# Nanobody Recognition of an ActVI-3 Homologue from Streptomyces

The target is a pyran ring cyclase/possible exporter, an ActVI-3 homologue from Streptomyces, and the binder is a nanobody numbered sequentially along the chain shown.

Target sequence: MKKKSAAGIAAALSISAATAMLSVASPANATGPGTSTSSTVGYVCQSRYDGAWFPINGYSRGFTTTAPAQVGKGVAFNVSFDPAPILAVGDYNKELTDIEVAYKVSPEARVLGYKLVGGSNLGTARFHVERRGAEFVVTSPDTLPGGVEFDLPTLVVVRAPSTAGTVTTAPGGSSFENRSFGWNRLHPANNQWDPFQCYANPATPVVFSTTNVA

Starting nanobody: QVQLVESGGGLVQAGGSLRLSCAASGRTSSFDFMGWFRQAPGKERESVAAISRSDGSTHYADSVKGRFTISRDNSKNTVYLQMNSLKPEDTAVYYCAAWRVTTGGEVGFDVYWGQGTQVTVSS

Computed backbone of the complex, before any changes:
């Protein structure tokens, strides 16, 4: 359990120079911020309430993604994903838990490391990254109150391109079983925990960033 | 308060058609969507079709796509479900619902249900 899991450093702080952990720089040491792009992701959603699933049309979320437009081969660079603040209206959301937001990075560059930075009004909730295949899921099992605006942490991923071409990022998730966005909410009217589940609408695909590798 | 009154249910042969209506009255500005759900004995109530008040966008369960059409008449706060090519599997109590989706995309206690209308499709 120890070293093998502890060296999981593909992960945080992923580390270390000599033994590789990536003497590799942390996200802060990669090529600077680059170009910021604002995107709106349209979702297909459903919400459970009163023993039934209700379809939710037209739900969307905003994201600001920062990545360089162009880098040289072998030059590490950061991609940061900053989701817009969330206000889950307290009349319908007494508490939230199991918040998740999924991101997908294209395979043309290696992932050298990733971390979460920032966030606001998260109280004691602790967010972390789970890998779901090739996707990164920012999530927490902890409880947040409804009716208070909060900002999820920014995900920063360090990429290392080895060949010329295009490196892209996009929302993760593809179905209600492999979600792009969601949470469980405690509804004040019935004191029931029920899921709110979304996946990025394939009819309106979104590319968060494009980096051309020269 | 919102009240929903369904009509148009009944008995029909397989392959036949029915048109359901649901008229909303009361505080109709308190919801963003109207739609139809159905429940067969021993099964969960499931979404059939929904339509947005604001832009008219629609949603259909996979099992009814191409056969059922939801529409609305905003001047009468009424939605319709045209059910064509009916199958015995469509037999259920059909409920009209109206609900609000707010910031965060949630469905809350503003969900209003009609009393239901029976649809029976015989072979």
């Amino acid at each position: 359990m120890k070293k093998k899991s502890a060296a999981g450093i593909a992960a945080a702080l992923s580390i270390s120079a000599a033994t590789a952990m990536l003497s590799v720089a942390s996200p802060a040491n990669a090529t600077g911020p680059g170009t910021s792009t604002s995107s709106t992701v349209g979702y297909v959603c459903q919400s459970r309430y009163d023993g039934a699933w209700f379809p939710i049309n037209g739900y969307s979320r905003g994201f600001t993604t920062t990545a360089p437009a162009q880098v040289g081969k072998g030059v590490a660079f950061n991609v940061s994903f900053d989701p817009a603040p969330i206000l889950a209206v307290g009349d319908y959301n007494k508490e939230l838990t199991d918040i998740e937001v999924a991101y997908k990075v294209s395979p043309e560059a290696r992932v050298l490391g990733y971390k979460l930075v920032g966030g606001s009004n998260l109280g004691t909730a602790r967010f972390h990254v789970e890998r779901r295949g090739a996707e990164f899921v920012v999530t927490s099992p902890d409880t947040l109150p409804g009716g208070v605006e909060f900002d999820l942490p920014t995900l920063v991923v360090v990429r290392a391109p080895s060949t010329a071409g295009t490196v892209t990022t996009a929302p993760g998730g593809s179905s209600f079983e492999n979600r792009s966005f969601g949470w469980n909410r405690l509804h004040p009217a019935n004191n029931q925990w029920d899921p709110f589940q979304c996946y990025a609408n394939p009819a309106t695909p979104v590319v968060f960033s494009t980096t051309n590798v020269a | 308060q919102v009240q929903l009154v369904e009509s148009g249910g009944g008995l029909v042969q397989a392959g036949g058609s029915l048109r359901l209506s649901c008229a909303a009255s009361g505080r109709t500005s308190s919801f963003d969507f109207m739609g139809w759900f159905r429940q067969a004995p021993g099964k969960e109530r499931e979404s059939v079709a929904a339509i947005s008040r604001s832009d008219g966008s629609t949603h259909y369960a996979d099992s009814v796509k191409g056969r059922f059409t939801i529409s609305r008449d905003n001047s009468k706060n009424t939605v319709y479900l045209q059910m064509n090519s009916l199958k015995p599997e469509d037999t259920a109590v059909y409920y009209c619902a109206a609900w609000r989706v707010t910031t965060g995309g949630e469905v809350g206690f503003d969900v209003y249900w009609g009393q239901g209308t029976q649809v029976t499709v015989s072979s």

Every structure and every effect on binding described here was computed, taken from a structure prediction model's scoring of the interface, and none was measured.

## Phenylalanine 109 to serine

The first mutant changed phenylalanine 109 to serine, in CDR3 of the nanobody. Predicted affinity stayed about level, and the parent sequence was kept. Phe109 had packed against the target's Tyr92 and Ala189, while its backbone hydrogen-bonded to the target's His187. Ser109 made only light contact with Tyr49, Tyr92, His187 and Ala189. Elsewhere, the binder's Ser57 gained a hydrogen bond to the target's Asn57, which may have offset the lost aromatic packing.

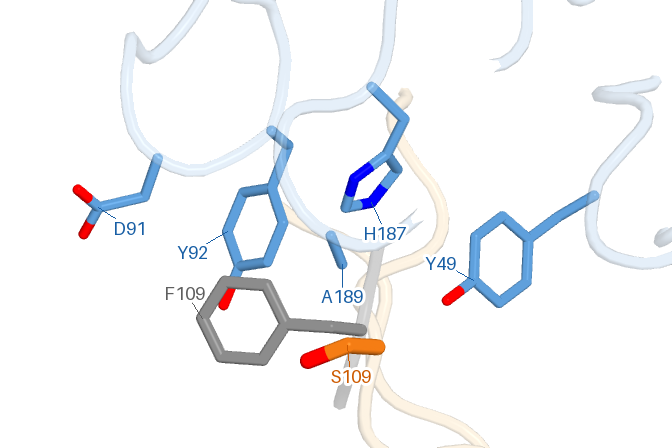
Phenylalanine 109 to serine near the target's Tyr92, His187 and Ala189, with the old side chain in gray, the new one in orange and target residues in blue. The close-ups each come from a single predicted structure, whose polar contacts are dashed; some don't hold up in repeat predictions, and the text doesn't count them.

## Glutamate 106 to arginine

The next mutant changed glutamate 106, also in CDR3, to arginine. Predicted affinity increased, and Arg106 became part of the parent sequence. Glu106 had rested against Asn93 in a target loop. Arg106 instead packed against Leu87 and Val89, two nonpolar residues in the target's loops. The likely reason is the longer side chain, whose carbon-rich stretch can cover nonpolar surface. No acidic target residue appeared among its contacts, so the gain could not be traced to charge pairing.

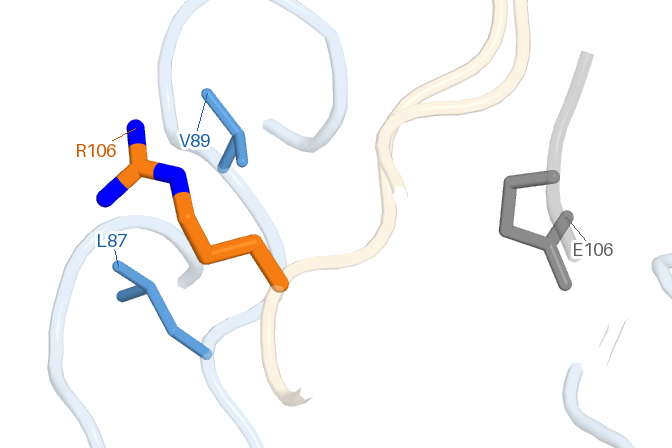
Glutamate 106 to arginine beside the target's Leu87 and Val89, with the old binder laid onto the new pose.

## Phenylalanine 33 to tyrosine

This mutant changed phenylalanine 33, in CDR1, to tyrosine. Predicted affinity was essentially unchanged, so the parent sequence retained Phe33. That residue had packed on the target's Ile56 and Asn57. Tyr33 kept the contact with Ile56 and exchanged the packing on Asn57 for a side-chain hydrogen bond to that residue's backbone. The added hydroxyl suited this polar neighbor, but the new bond seemingly brought no net advantage on its own.

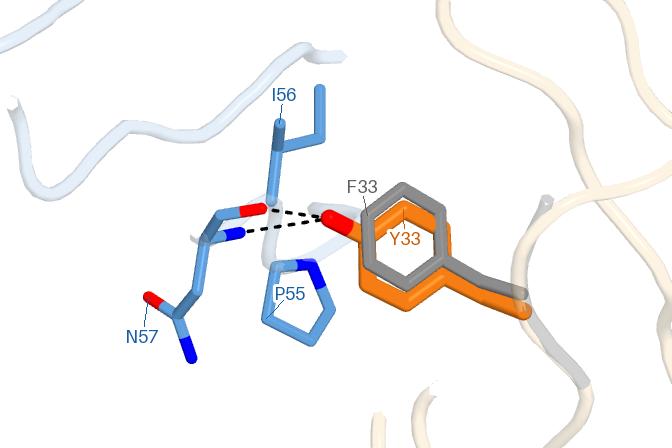
Phenylalanine 33 to tyrosine near the target's Pro55, Ile56 and Asn57.

## Phenylalanine 33 to tyrosine, aspartate 110 to glutamate, valine 111 to proline

Three edits were combined here: phenylalanine 33 to tyrosine again, with aspartate 110 to glutamate and valine 111 to proline in CDR3. Predicted affinity rose, and all three were carried into the parent sequence. Tyr33 again hydrogen-bonded to the backbone of the target's Asn57. Asp110 had packed on the target's Tyr92, and the longer Glu110 reached His187 as well. Pro111 preserved Val111's packing on Tyr49 and Phe54.

The tyrosine edit had been neutral alone, but this mutant did not show how the gain was shared. In the new parent sequence, Phe109 also occupied different surroundings: it packed on the target's Ser47, Tyr49, Phe54 and Ile56, while its backbone still hydrogen-bonded to His187.

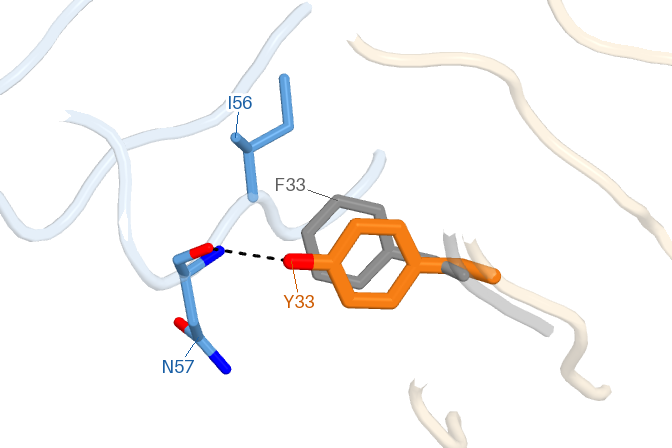
Phenylalanine 33 to tyrosine, shown with the target's Ile56 and Asn57.

## Tyrosine 33 to phenylalanine, glycine 105 to threonine, phenylalanine 109 to leucine

This mutant returned tyrosine 33 to phenylalanine and changed two CDR3 residues, glycine 105 to threonine and phenylalanine 109 to leucine. Predicted affinity fell sharply, and none of the edits was kept. Phe33 packed on the target's Asn57 but lost the hydrogen bond to its backbone. Thr105 preserved the backbone-to-backbone hydrogen bond that Gly105 had made with Leu87. Leu109 kept its backbone bond to His187 and its packing on Ser47 and Phe54, but lost contact with Tyr49 and Ile56. The smaller, non-aromatic leucine may have filled this site less well, though the combination could not assign blame.

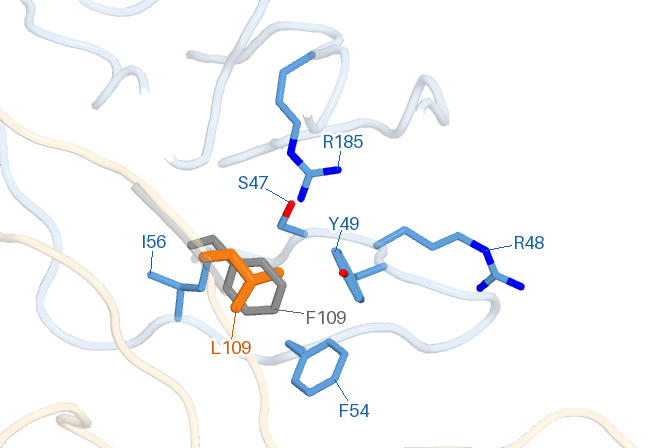
Phenylalanine 109 to leucine among the target's Ser47, Tyr49, Phe54 and Ile56.

## Phenylalanine 109 to leucine

Here phenylalanine 109 to leucine was tested alone. Predicted affinity again decreased greatly, and the parent sequence kept Phe109. This single edit was therefore enough to cause a large predicted loss, although the preceding mutant's other edits remained unresolved. Leu109 still packed on the target's Ser47, Tyr49 and Phe54 and retained the backbone hydrogen bond to His187; only the contact with Ile56 disappeared. Loss of the aromatic ring is a plausible cause, but so small a change in contacts does not fully explain so large a fall.

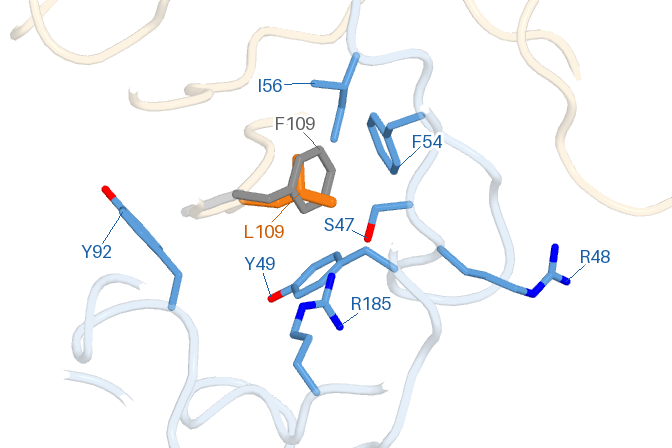
Phenylalanine 109 to leucine, with the target's Ser47, Tyr49, Phe54 and Ile56 nearby.

## Phenylalanine 109 to tyrosine

The same position was then changed from phenylalanine to tyrosine. Predicted affinity dropped steeply, and the edit was discarded. The model could no longer place residue 109 reliably against the target, leaving no dependable replacement for Phe109's contacts. Tyrosine retains an aromatic ring but adds a polar hydroxyl, which may have been unwelcome beside Phe54 and Ile56. Aromaticity alone was evidently not sufficient here.

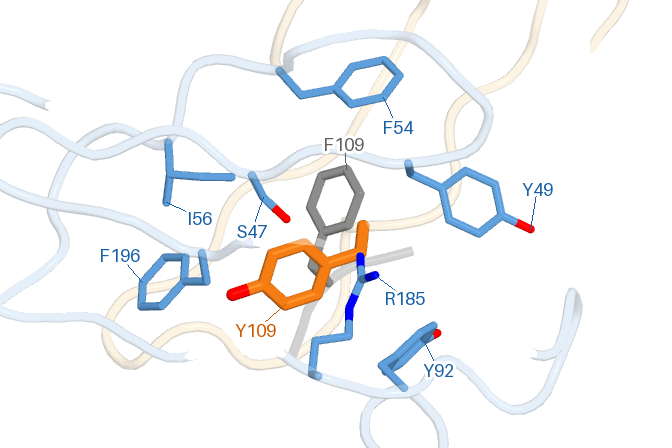
Phenylalanine 109 to tyrosine near the target's Tyr49, Phe54 and Ile56.

## Arginine 106 to isoleucine

This mutant replaced arginine 106 with isoleucine. Predicted affinity fell by a wide margin, and Arg106 remained in the parent sequence. Arginine had packed on the target's Leu87 and Val89, whereas Ile106 reached only Leu87. Tyr33 gained packing on the target's Asn57, but the binder's Val107 lost its contact with the target's Phe196. Isoleucine is nonpolar but shorter than arginine, suggesting that reach mattered more at this position than greasiness alone.

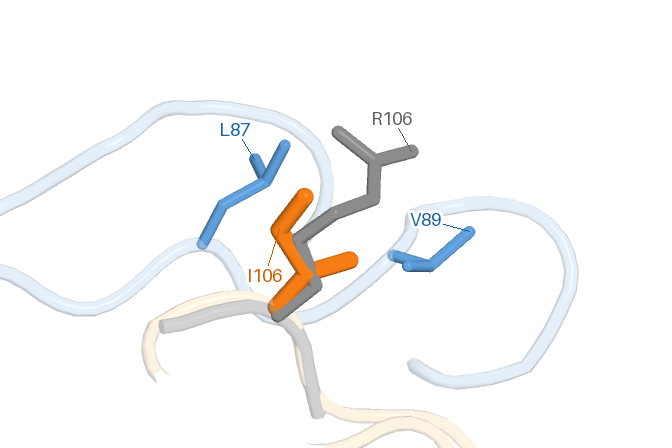
Arginine 106 to isoleucine beside the target's Leu87 and Val89.

## Threonine 103 to proline

Next, threonine 103 in CDR3 was changed to proline. Predicted affinity declined, and the parent sequence was unchanged. Both residues made only slight contact with the target's Tyr59, so the local contacts do not account for the result. Farther away, the framework residue Trp113 lost its packing on the target's Ala52. Proline's rigidity may have disturbed the loop, but that is only an inference.

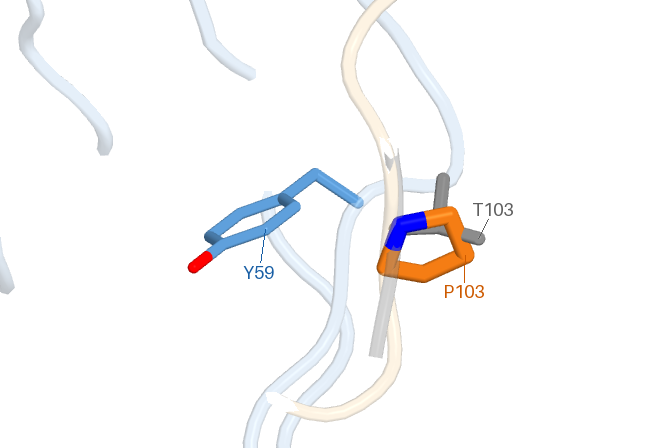
Threonine 103 to proline near the target's Tyr59.

## Tyrosine 33 to phenylalanine, glycine 105 to leucine, phenylalanine 109 to asparagine

This mutant combined tyrosine 33 to phenylalanine, glycine 105 to leucine and phenylalanine 109 to asparagine. Predicted affinity decreased severely, and the parent sequence was retained. None of the three new residues could be positioned with confidence. Tyr33's hydrogen bond to the backbone of the target's Asn57, Gly105's backbone pairing with Leu87 and Phe109's contacts all lost reliable support. Polar asparagine was probably a poor substitute in Phe109's largely nonpolar surroundings, but the three effects could not be separated.

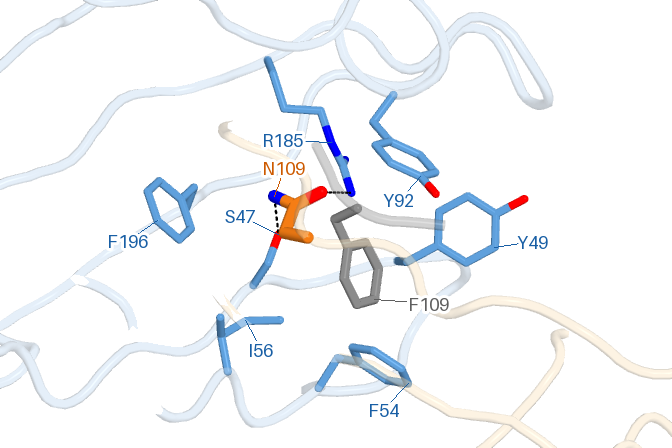
Phenylalanine 109 to asparagine, with the target's Tyr49, Phe54 and Ile56 drawn nearby.

## Tryptophan 99 to isoleucine

Tryptophan 99, in CDR3, was changed to isoleucine. Predicted affinity fell heavily, and the edit was dropped. Trp99 had packed on the target's Phe54 and Pro55 and made a side-chain hydrogen bond to the backbone of Pro55. Ile99 had no trustworthy placement. Isoleucine lacks both the broad aromatic surface and the ability to form a side-chain hydrogen bond, which probably explains much of the loss.

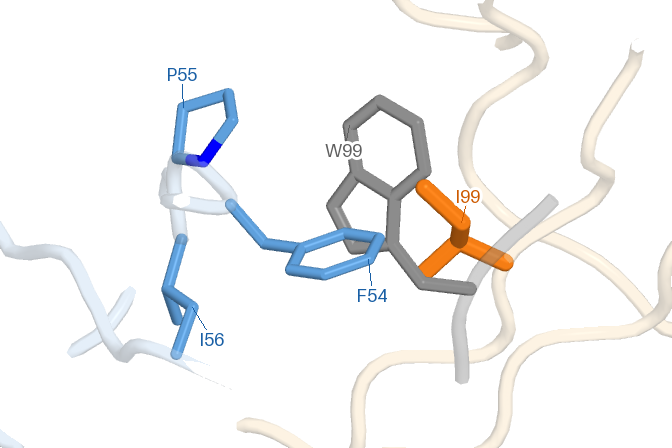
Tryptophan 99 to isoleucine near the target's Phe54 and Pro55.

## Threonine 102 to leucine

The following mutant changed threonine 102, in CDR3, to leucine. Predicted affinity improved, and Leu102 entered the parent sequence. Thr102 had only grazed the target's Tyr59 and Val89, while Leu102 packed on Val89 and Tyr92. The larger, nonpolar side chain likely suited this loop surface better.

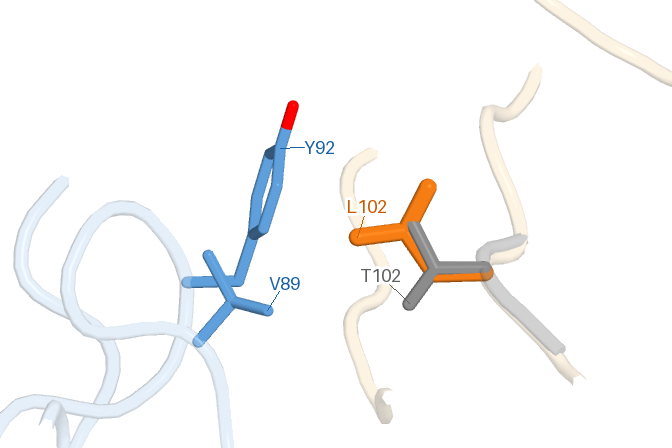
Threonine 102 to leucine beside the target's Val89 and Tyr92.

## Arginine 106 to tryptophan, phenylalanine 109 to leucine, proline 111 to isoleucine

Three CDR3 edits were made together: arginine 106 to tryptophan, phenylalanine 109 to leucine and proline 111 to isoleucine. Predicted affinity plunged, and all were rejected. The model lost a confident position for each new residue, so the parent's packing around Leu87 and Val89, around Phe109, and on Tyr49 and Phe54 was no longer supported. Leucine 109 had already been damaging alone in an earlier parent sequence, but the contributions of Trp106 and Ile111 stayed unknown.

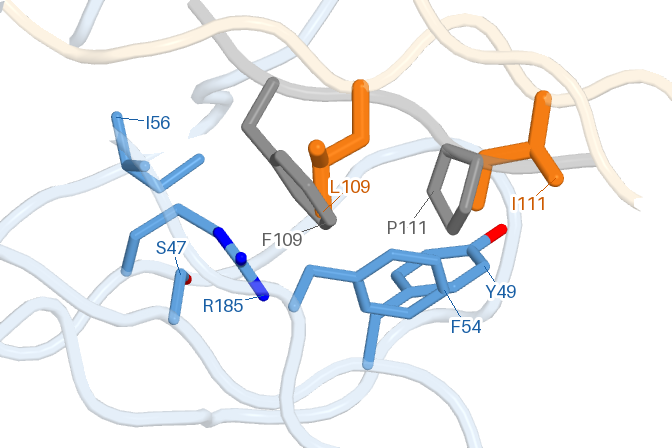
Phenylalanine 109 to leucine and proline 111 to isoleucine near the target's Tyr49, Phe54 and Ile56.

## Proline 111 to valine

This mutant returned proline 111 to valine, the residue in the starting design. Predicted affinity decreased, and Pro111 was kept. Both side chains packed on the target's Tyr49 and Phe54, so direct contacts do not explain the preference. Nearby, Arg100 lost packing on Tyr92 and Glu110 lost its contact with His187. Trp113 exchanged Ala52 for Asp50, and the binder's Arg45 began packing on Ala52. Proline may have helped hold the loop in place through its rigidity.

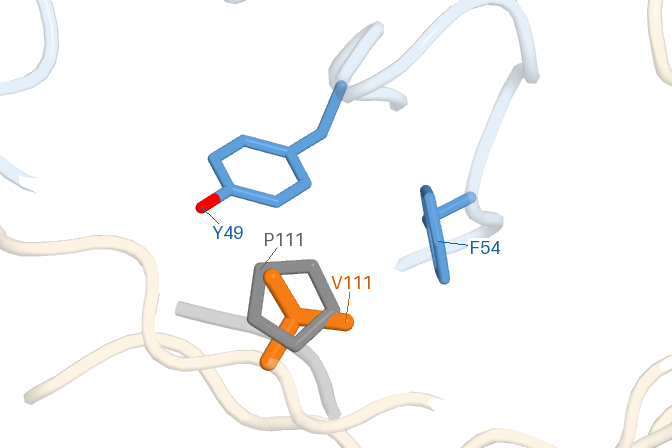
Proline 111 to valine against the target's Tyr49 and Phe54.

## Arginine 100 to tyrosine

The last mutant changed arginine 100, in CDR3, to tyrosine. Predicted affinity remained about the same, and the parent sequence stood. Arg100 had hydrogen-bonded to and packed on the target's Tyr92, while Tyr100 held no steady target contact. Tyr33 gained packing on Pro55 and Ile56, and the binder's Ala50 gained packing on Pro55, whereas Thr103 and Trp113 lost contacts with Tyr59 and Ala52. These new contacts may have compensated for the loss at Tyr92.

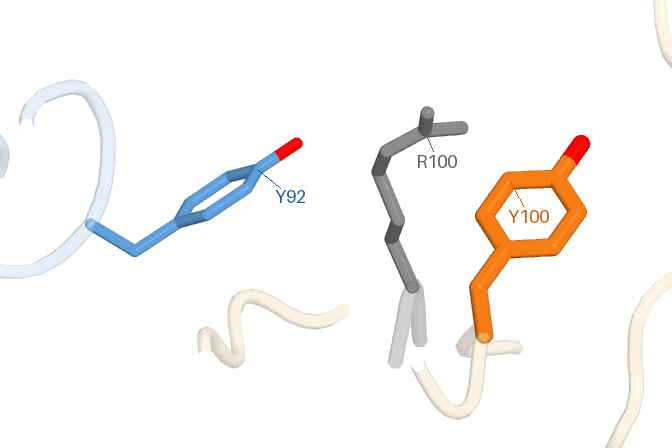
Arginine 100 to tyrosine beside the target's Tyr92.

## The resulting design

The best design carried Tyr33, Leu102, Arg106, Glu110 and Pro111 in place of the starting residues, and its predicted affinity was far higher than that of the starting design.

Final nanobody: QVQLVESGGGLVQAGGSLRLSCAASGRTSSFDYMGWFRQAPGKERESVAAISRSDGSTHYADSVKGRFTISRDNSKNTVYLQMNSLKPEDTAVYYCAAWRVLTGGRVGFEPYWGQGTQVTVSS

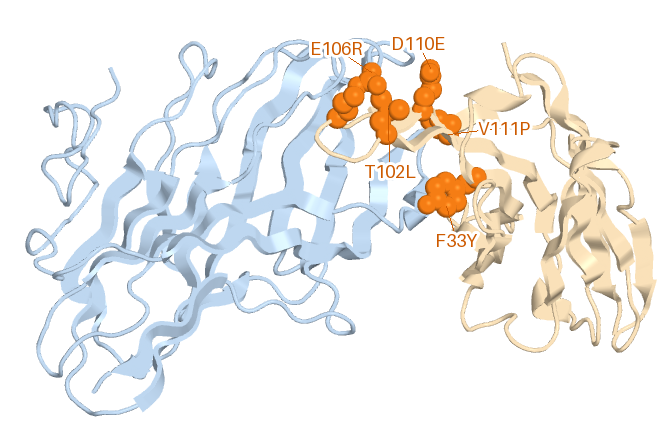
The whole final complex, with the target in pale blue, the binder in pale orange and the side chains that differ from the start as orange spheres.

## What this target wants from a binder

The predictions favored a CDR3 that covered the target's aromatic and nonpolar surface with closely matched side chains. At position 99, tryptophan was strongly preferred to isoleucine beside Phe54 and Pro55. At position 109, phenylalanine was favored once it packed among Ser47, Tyr49, Phe54 and Ile56; leucine and tyrosine each cost much predicted affinity there. Serine had been tolerated only in the starting design, where Phe109 had different neighbors, so the lesson depends on context.

Position 106 favored a long arginine that spanned Leu87 and Val89, over glutamate in the first design and isoleucine later. Position 102 favored nonpolar leucine against Val89 and Tyr92. Proline was preferred to valine at position 111, but computed worse than threonine at position 103, so its value depended on where it sat in the loop.

Other positions carried less certain lessons. Tyrosine 33 offered a hydrogen bond to the backbone of Asn57 but was neutral when tested alone, and glutamate 110 was never isolated. Position 100 accepted arginine or tyrosine. Replacements of Gly105 appeared only in failing combinations, so its own importance remained open. The framework's Glu44, modelled in a salt bridge with the target's Arg48, was never varied.

For this surface, the predictions advise keeping Trp99 and Phe109, giving position 106 reach, and avoiding a shortened side chain at 106 or a proline at 103.